# Mutating a minibinder against the major exported protein

The target is the major exported protein, or possibly one domain of it.

Target sequence: MILVWIEGVMGDCQISGFKDYFTAESFGFGVERELADSAKGGTADVNIGIGELQECTISKSMDTASAYLARKAISGSSCREADIKFVEAITTPGNDRKNVVYLAFKLDNVFVKSWSMSGDADDRPSEDVALWYNKIAFIYFPTVNGYDFLAGHDCRWDQVQSKPWTDATLPKKAEMHPAG

Starting binder sequence: SSPKEQAIGMFMFVYPELSEEQAREIFENFVEENGVSEEEAKKDLPGMIKYLYEMMEYYEEKAAAAS

Predicted structure:
Amino acid sequence: MILVWIEGVMGDCQISGFKDYFTAESFGFGVERELADSAKGGTADVNIGIGELQECTISKSMDTASAYLARKAISGSSCREADIKFVEAITTPGNDRKNVVYLAFKLDNVFVKSWSMSGDADDRPSEDVALWYNKIAFIYFPTVNGYDFLAGHDCRWDQVQSKPWTDATLPKKAEMHPAG
Amino acid sequence: SSPKEQAIGMFMFVYPELSEEQAREIFENFVEENGVSEEEAKKDLPGMIKYLYEMMEYYEEKAAAAS
């Protein structure tokens, strides 16, 4: 499952350790390989010589976070930070059930670029959210047996300064929360 | 740009030592092994990151064995 926290966006996640998060159906992130000196975007975009990290994309079902996201998109006001956590349920050899964060993203200085909602008569509305950001970092924790997680592999980037975001706060190990 | 080019860009962003040819091969193999479209593969971010890490580990082991 994918759990998202954005400063100022109050989600209704009921999973232990994830207060104010919301559930996403998908999260996407991309990079243009040809980093152009003449990067072209909106009028407020990063200038020439900066890397072309793409917007992050989120798909979700309507929940309590929806109105907050819509207001952020309309106002254009920034959010200080966002956390995106990929969580899986595991059972340890001792039969303890845990929710483990095996992939975590952190975004800094976040803007809701767009928010859209669509639905039909048969389902809850679905939503697509695009996020702009100044800095991105993530950490991946591999496992060989599904319950012991190894040292993380991280990536950190400051898009505004075109250099590593060395002081990003990422989990030091795979976070484990009670599942149950 | 296409889902394929974005994934290649992400791989080279994560591992700057990768050539475009290596990054392209990694993505193409990921798509083939999962039996999905390139669009669907690009949406599987955890799967792509896991596969990238495993391939980089394999390359390191292969290079060490050749020394």

Every structure and binding outcome here comes from computation, not experiment.

## Candidate 1: F13M/D44S/L45G

The F13M/D44S/L45G variant is predicted to engage the target far less strongly than the starting binder, our first reference. In the reference, F13 on the binder's helix 1 nestles among target F29, V31, L53, C155 and W157, while binder L45 on helix 4 meets target F27 and F105. Binder D44, in a loop, has no stable partner.

The candidate yields no reliable bound structure. Losing an aromatic ring and a whole leucine side chain plausibly strips two hydrophobic anchors, though we cannot apportion blame among the mutations. We keep the starting binder.

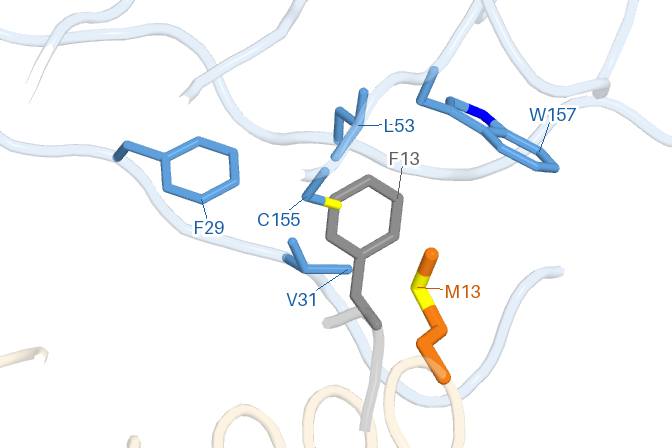
F13M, laid onto the reference pose, beside target F29, V31, L53, C155 and W157, with the old side chain gray, the new one orange and target residues blue. Throughout, dashed lines are the polar contacts of just the one model drawn; the text counts only contacts that most of the models share.

## Candidate 2: V14I

With V14I, the binder appears in the model to bind more tightly. This helix 1 position rests against target F138 both before and after. Isoleucine keeps valine's branched, nonpolar character and adds a carbon, so it probably fills the space by the ring better. The gain comes despite binder E20 now lying near the similarly charged target D37. This candidate becomes the reference.

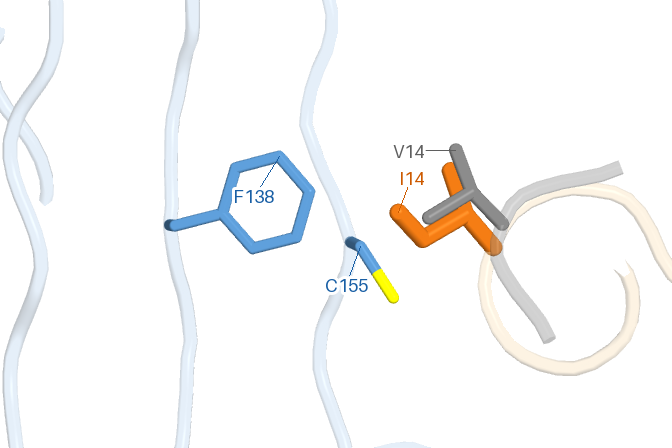
V14I with target F138 and C155.

## Candidate 3: Y15E/K50R

With Y15E/K50R applied, predicted binding is enhanced. The binder's loop residue Y15 only grazes target H153, and E15 has no lasting contact. On helix 4, R50 lies against target Y140, as K50 did. Arginine's flat, charged tip can suit an aromatic face, but neither mutation is tested alone.

Elsewhere, binder P46 picks up target L103, while binder E5, I8 and E20 let go of target L35. Both mutations join the reference.

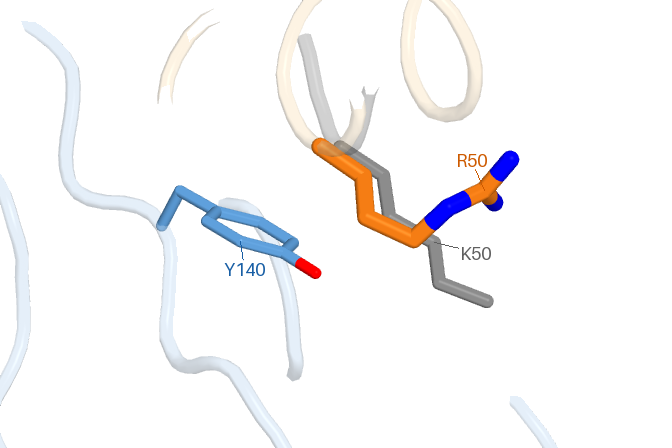
K50R with target Y140.

## Candidate 4: K42F/R50T

In silico, K42F/R50T should lower affinity sharply. Binder K42, on helix 3, only brushes target F29, whereas R50 leans on target Y140. No dependable complex emerges after the change. Threonine is much shorter than arginine and less comfortable in a helix, making it the likelier suspect, though K42F could contribute. We keep neither.

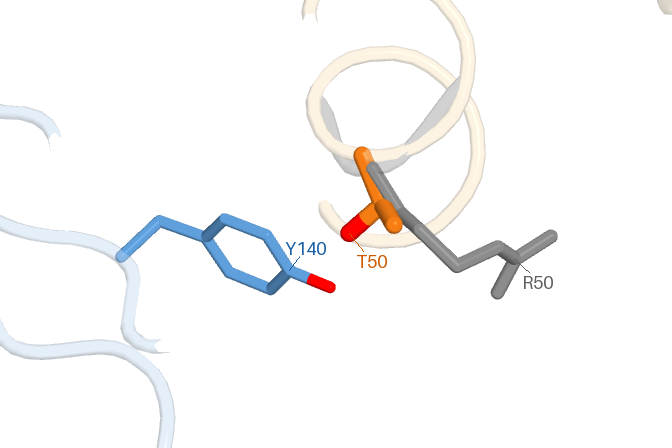
R50T, laid onto the reference pose, with target Y140.

## Candidate 5: L45N

It would seem that L45N leaves predicted affinity far lower. In the reference, this helix 4 leucine sits among target F27, F29 and F105; with asparagine, the binder finds no convincing placement. The two side chains are similar in size, so polarity is the probable problem: burying an amide among phenylalanines costs it hydrogen bonds to water. L45 stays.

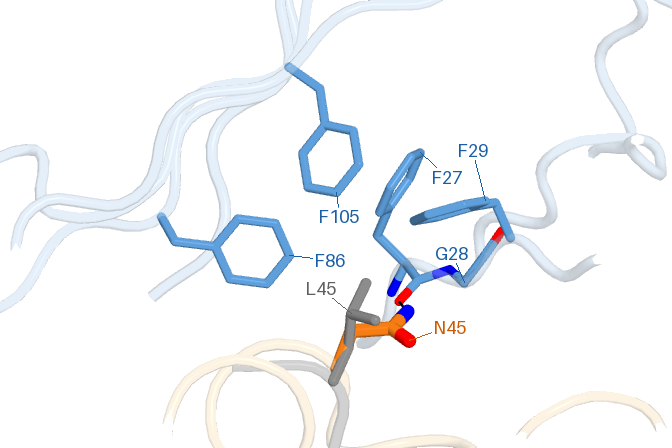
L45N with target F27, G28, F29, F86 and F105.

## Candidate 6: P46L/Y53Q

My read on P46L/Y53Q is probably a large loss in predicted affinity. Both positions belong to the binder's helix 4. P46 fits against target F86, Y102 and L103, and Y53 covers target F138, Y140 and H153.

The candidate's binding mode is too uncertain to inspect. Leucine may crowd a space suited to proline, and glutamine gives up a broad aromatic surface. Either could be responsible, and the reference stands.

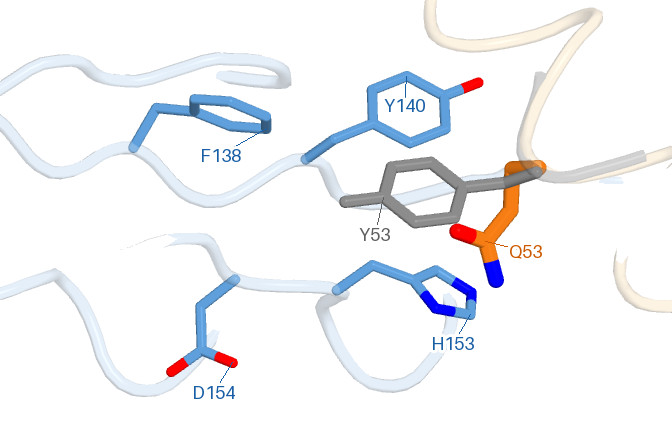
Y53Q, laid onto the reference pose, with target F138, Y140, H153 and D154.

## Candidate 7: P46K

The P46K variant is modelled as engaging the target much less strongly than the reference. Here the binder's proline changes alone, and its snug fit with target F86, Y102 and L103 gives way to no trustworthy arrangement. A long, charged lysine seems ill suited to this largely nonpolar patch. Proline may also help shape the beginning of helix 4, so we retain it.

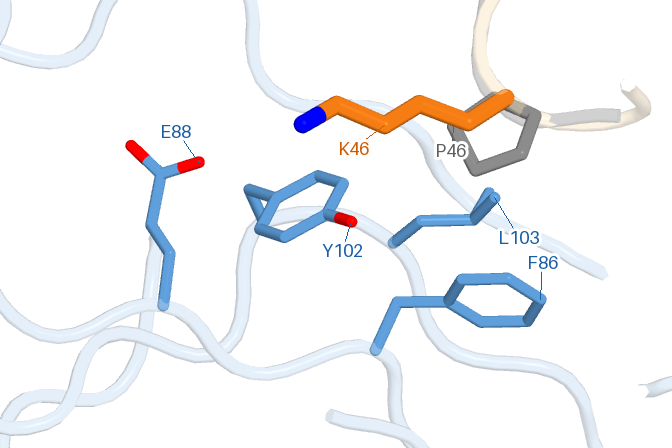
P46K with target F86, E88, Y102 and L103.

## Candidate 8: S1K/M10Q

With S1K/M10Q, the binder is expected to bind far less tightly. In the reference, the binder's terminal S1 hydrogen-bonds to target E32, and M10 on helix 1 lies against target F29. The candidate does not settle into a credible complex.

Lysine could in principle pair with a glutamate, so suspicion falls more on putting polar glutamine against a phenylalanine. The effects are not separated, however, and both mutations are dropped.

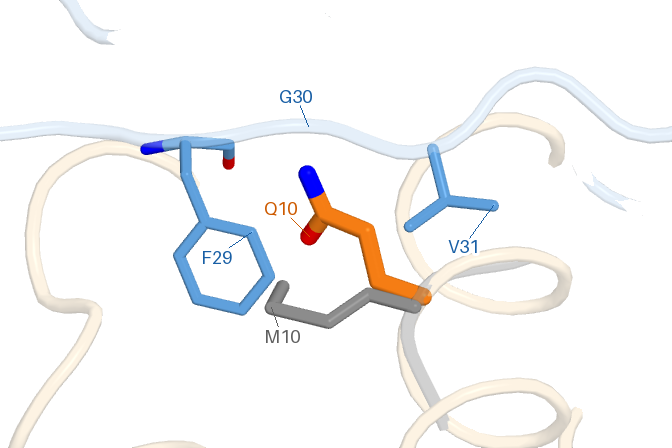
M10Q, laid onto the reference pose, with target F29, G30 and V31.

## Candidate 9: M10H/K42R

With M10H/K42R applied, computed binding is greatly reduced. Binder M10 and K42 both reach target F29 in the reference, the lysine only faintly, and the candidate has no well-defined docking. K42R preserves charge, whereas histidine replaces a pliable, greasy chain with a rigid, polar ring. Together with candidate 8, this suggests that position 10 prefers a nonpolar residue, although it never changes alone. The reference is unchanged.

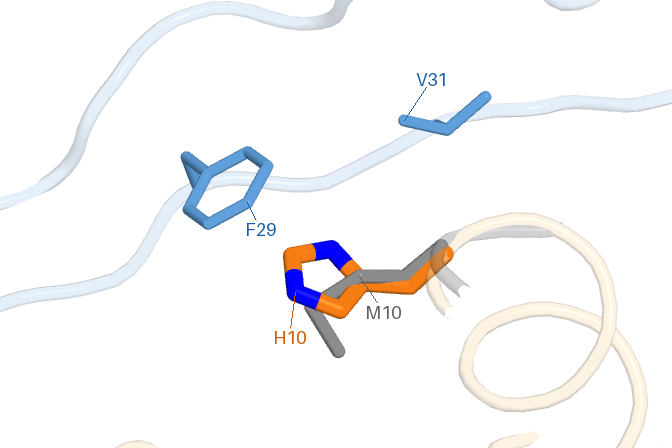
M10H, laid onto the reference pose, with target F29 and V31.

## Candidate 10: Q6K/E20I/K42Y

In silico, Q6K/E20I/K42Y should raise affinity. On the binder's helix 2, E20 only skims target L35, but I20 settles against target L35 and D45. Removing a negative charge near an aspartate while adding nonpolar surface is an appealing explanation, though an unproven one.

Binder K6, on helix 1, stays in light contact with target V31 and E32, like the glutamine before it. Binder Y42 just reaches target F29 and now G30. Its ring is evidently tolerated, which points further toward R50T in candidate 4. All three mutations enter the reference.

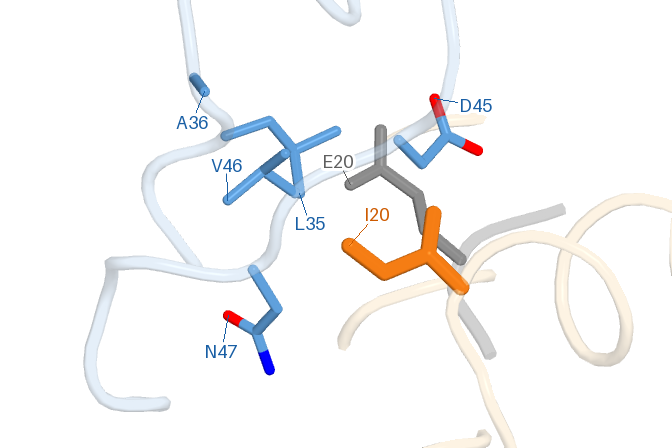
E20I with target L35, A36, D45, V46 and N47.

## Candidate 11: P46N

It would seem from the prediction that P46N leaves affinity much lower. Binder N46 keeps proline's contact with target Y102 but loses target F86 and L103. A new contact between binder I20 and target I48 does not compensate. Since even a small replacement fares badly, bulk cannot be the whole story at position 46; proline's nonpolar ring or its backbone constraint probably matters. We keep P46.

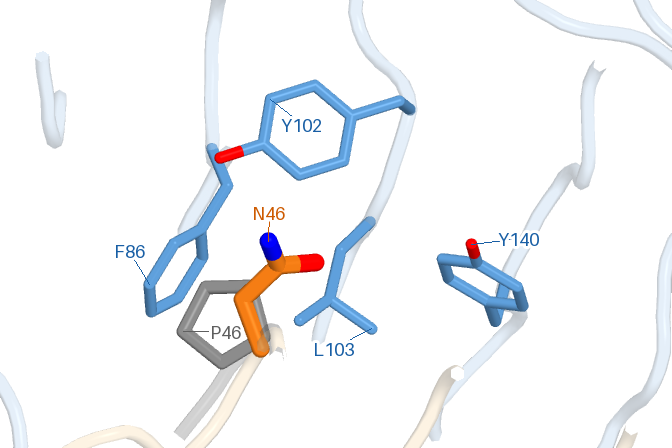
P46N with target F86, Y102, L103 and Y140.

## Candidate 12: E5D/R50I

For E5D/R50I, my reading of the model is a probable large loss in affinity. On the binder's helix 1, D5 loses the faint contact E5 had with target L35. Binder I50 still meets target Y140, but binder P46 separates from target L103, and binder I20 from target L35.

Merely touching Y140 may therefore be insufficient. Like threonine, isoleucine is uncharged and branches near the backbone, whereas lysine and arginine are long and positive. This pair alone cannot establish the cause, and neither mutation is kept.

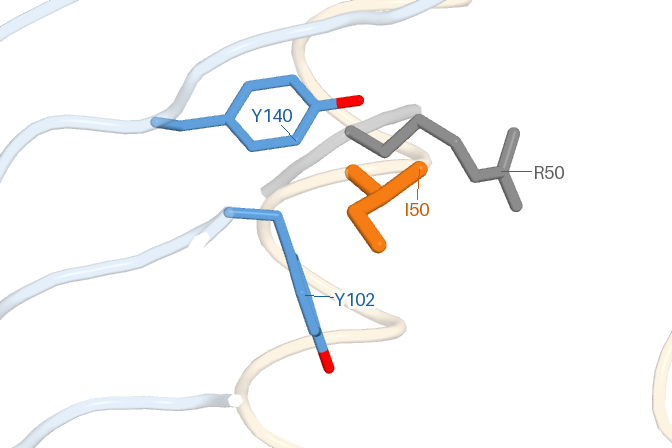
R50I with target Y102 and Y140.

## Candidate 13: R24W

The R24W variant is predicted to engage the target about as strongly as the reference. Neither arginine nor tryptophan at this position on the binder's helix 2 makes a persistent target contact, so the added ring presumably has nothing to grip. Binder I20 slips away from target L35 at no evident cost. R24 remains.

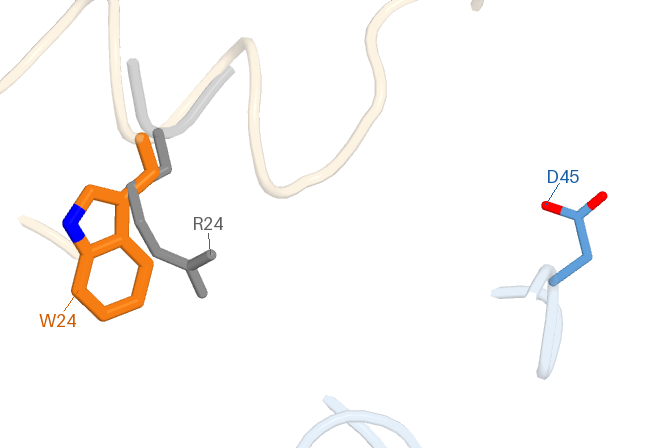
R24W with target D45.

## Candidate 14: E5D

With E5D, the binder appears in the computation to bind about as tightly. The shorter acid now rests on target L35, which E5 only grazed. Binder I20 trades target L35 for target I48, and binder M12 loses target R33, so these contacts seem able to shift with little consequence.

This also clarifies candidate 12: because E5D alone is neutral, R50I is the likely source of that loss. The reference keeps E5.

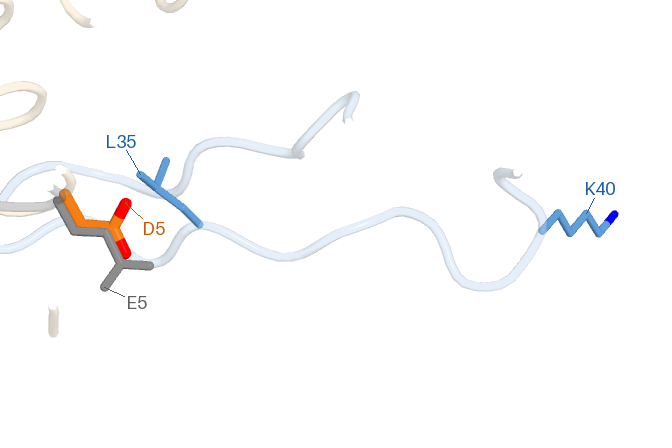
E5D with target L35 and K40.

## Candidate 15: L45P

With L45P applied, predicted binding is severely reduced. Binder L45 is well seated against target F27, F29 and F105, but proline makes only glancing contact with the first two and misses F105. Binder I14 gains target C155, while binder M12 loses target R33 and binder I20 loses target L35.

Proline is nonpolar but lacks leucine's reach, and it may distort the helix. Alongside L45N, this suggests the site needs both length and hydrophobicity. We retain L45.

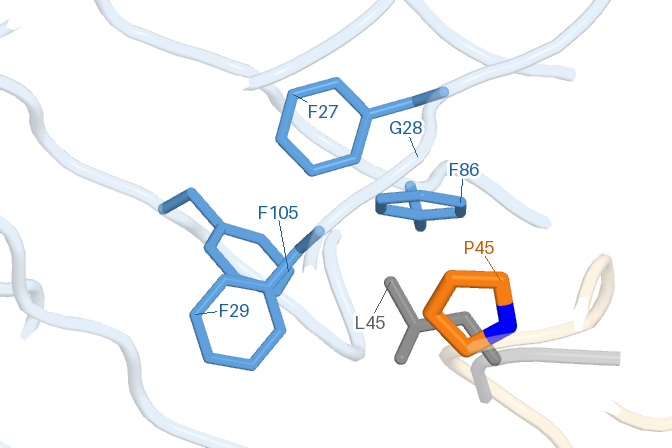
L45P with target F27, G28, F29, F86 and F105.

## The resulting design

The best design is candidate 10, carrying Q6K/V14I/Y15E/E20I/K42Y/K50R. It is predicted to bind far better than the starting binder, and its modelled interface is well defined.

Final binder sequence: SSPKEKAIGMFMFIEPELSIEQAREIFENFVEENGVSEEEAYKDLPGMIRYLYEMMEYYEEKAAAAS

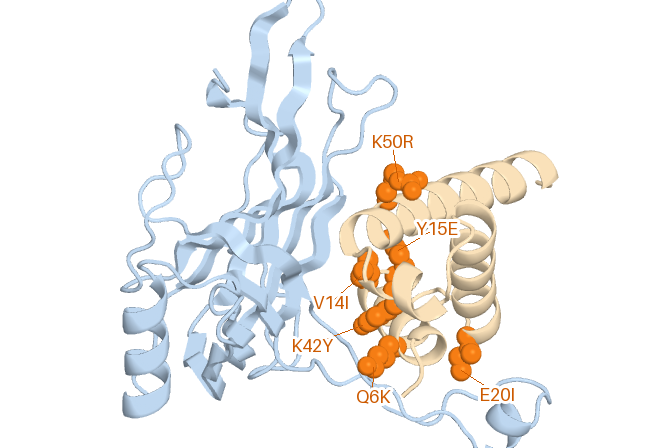
The whole final complex, with the target pale blue, the binder pale orange and side chains that differ from the start as orange spheres.

## What this target wants

The predictions favor a binder that covers the target's aromatic-rich strands and neighboring loop with well-fitted hydrophobic side chains. On binder helix 4, the clearest preferences are leucine at 45, against target F27, F29 and F105, and proline at 46, against target F86, Y102 and L103. Position 50 favors a long, positive side chain beside target Y140. Binder I49 and Y53 extend this surface over target F138 and Y140, though I49 is never varied and Y53 never alone.

On binder helix 1, isoleucine is favored over valine at 14, against target F138. Nonpolar M10 by target F29 and aromatic F13 reaching target W157 look worth preserving, as does I20 on helix 2 near target L35 and D45, but that evidence comes from combined mutations. Binder positions 5 and 24 tolerate the single changes tried.

The predictions argue against shortening position 45 or making it polar, replacing P46, putting polar residues at 10, and placing short, branched side chains at 50.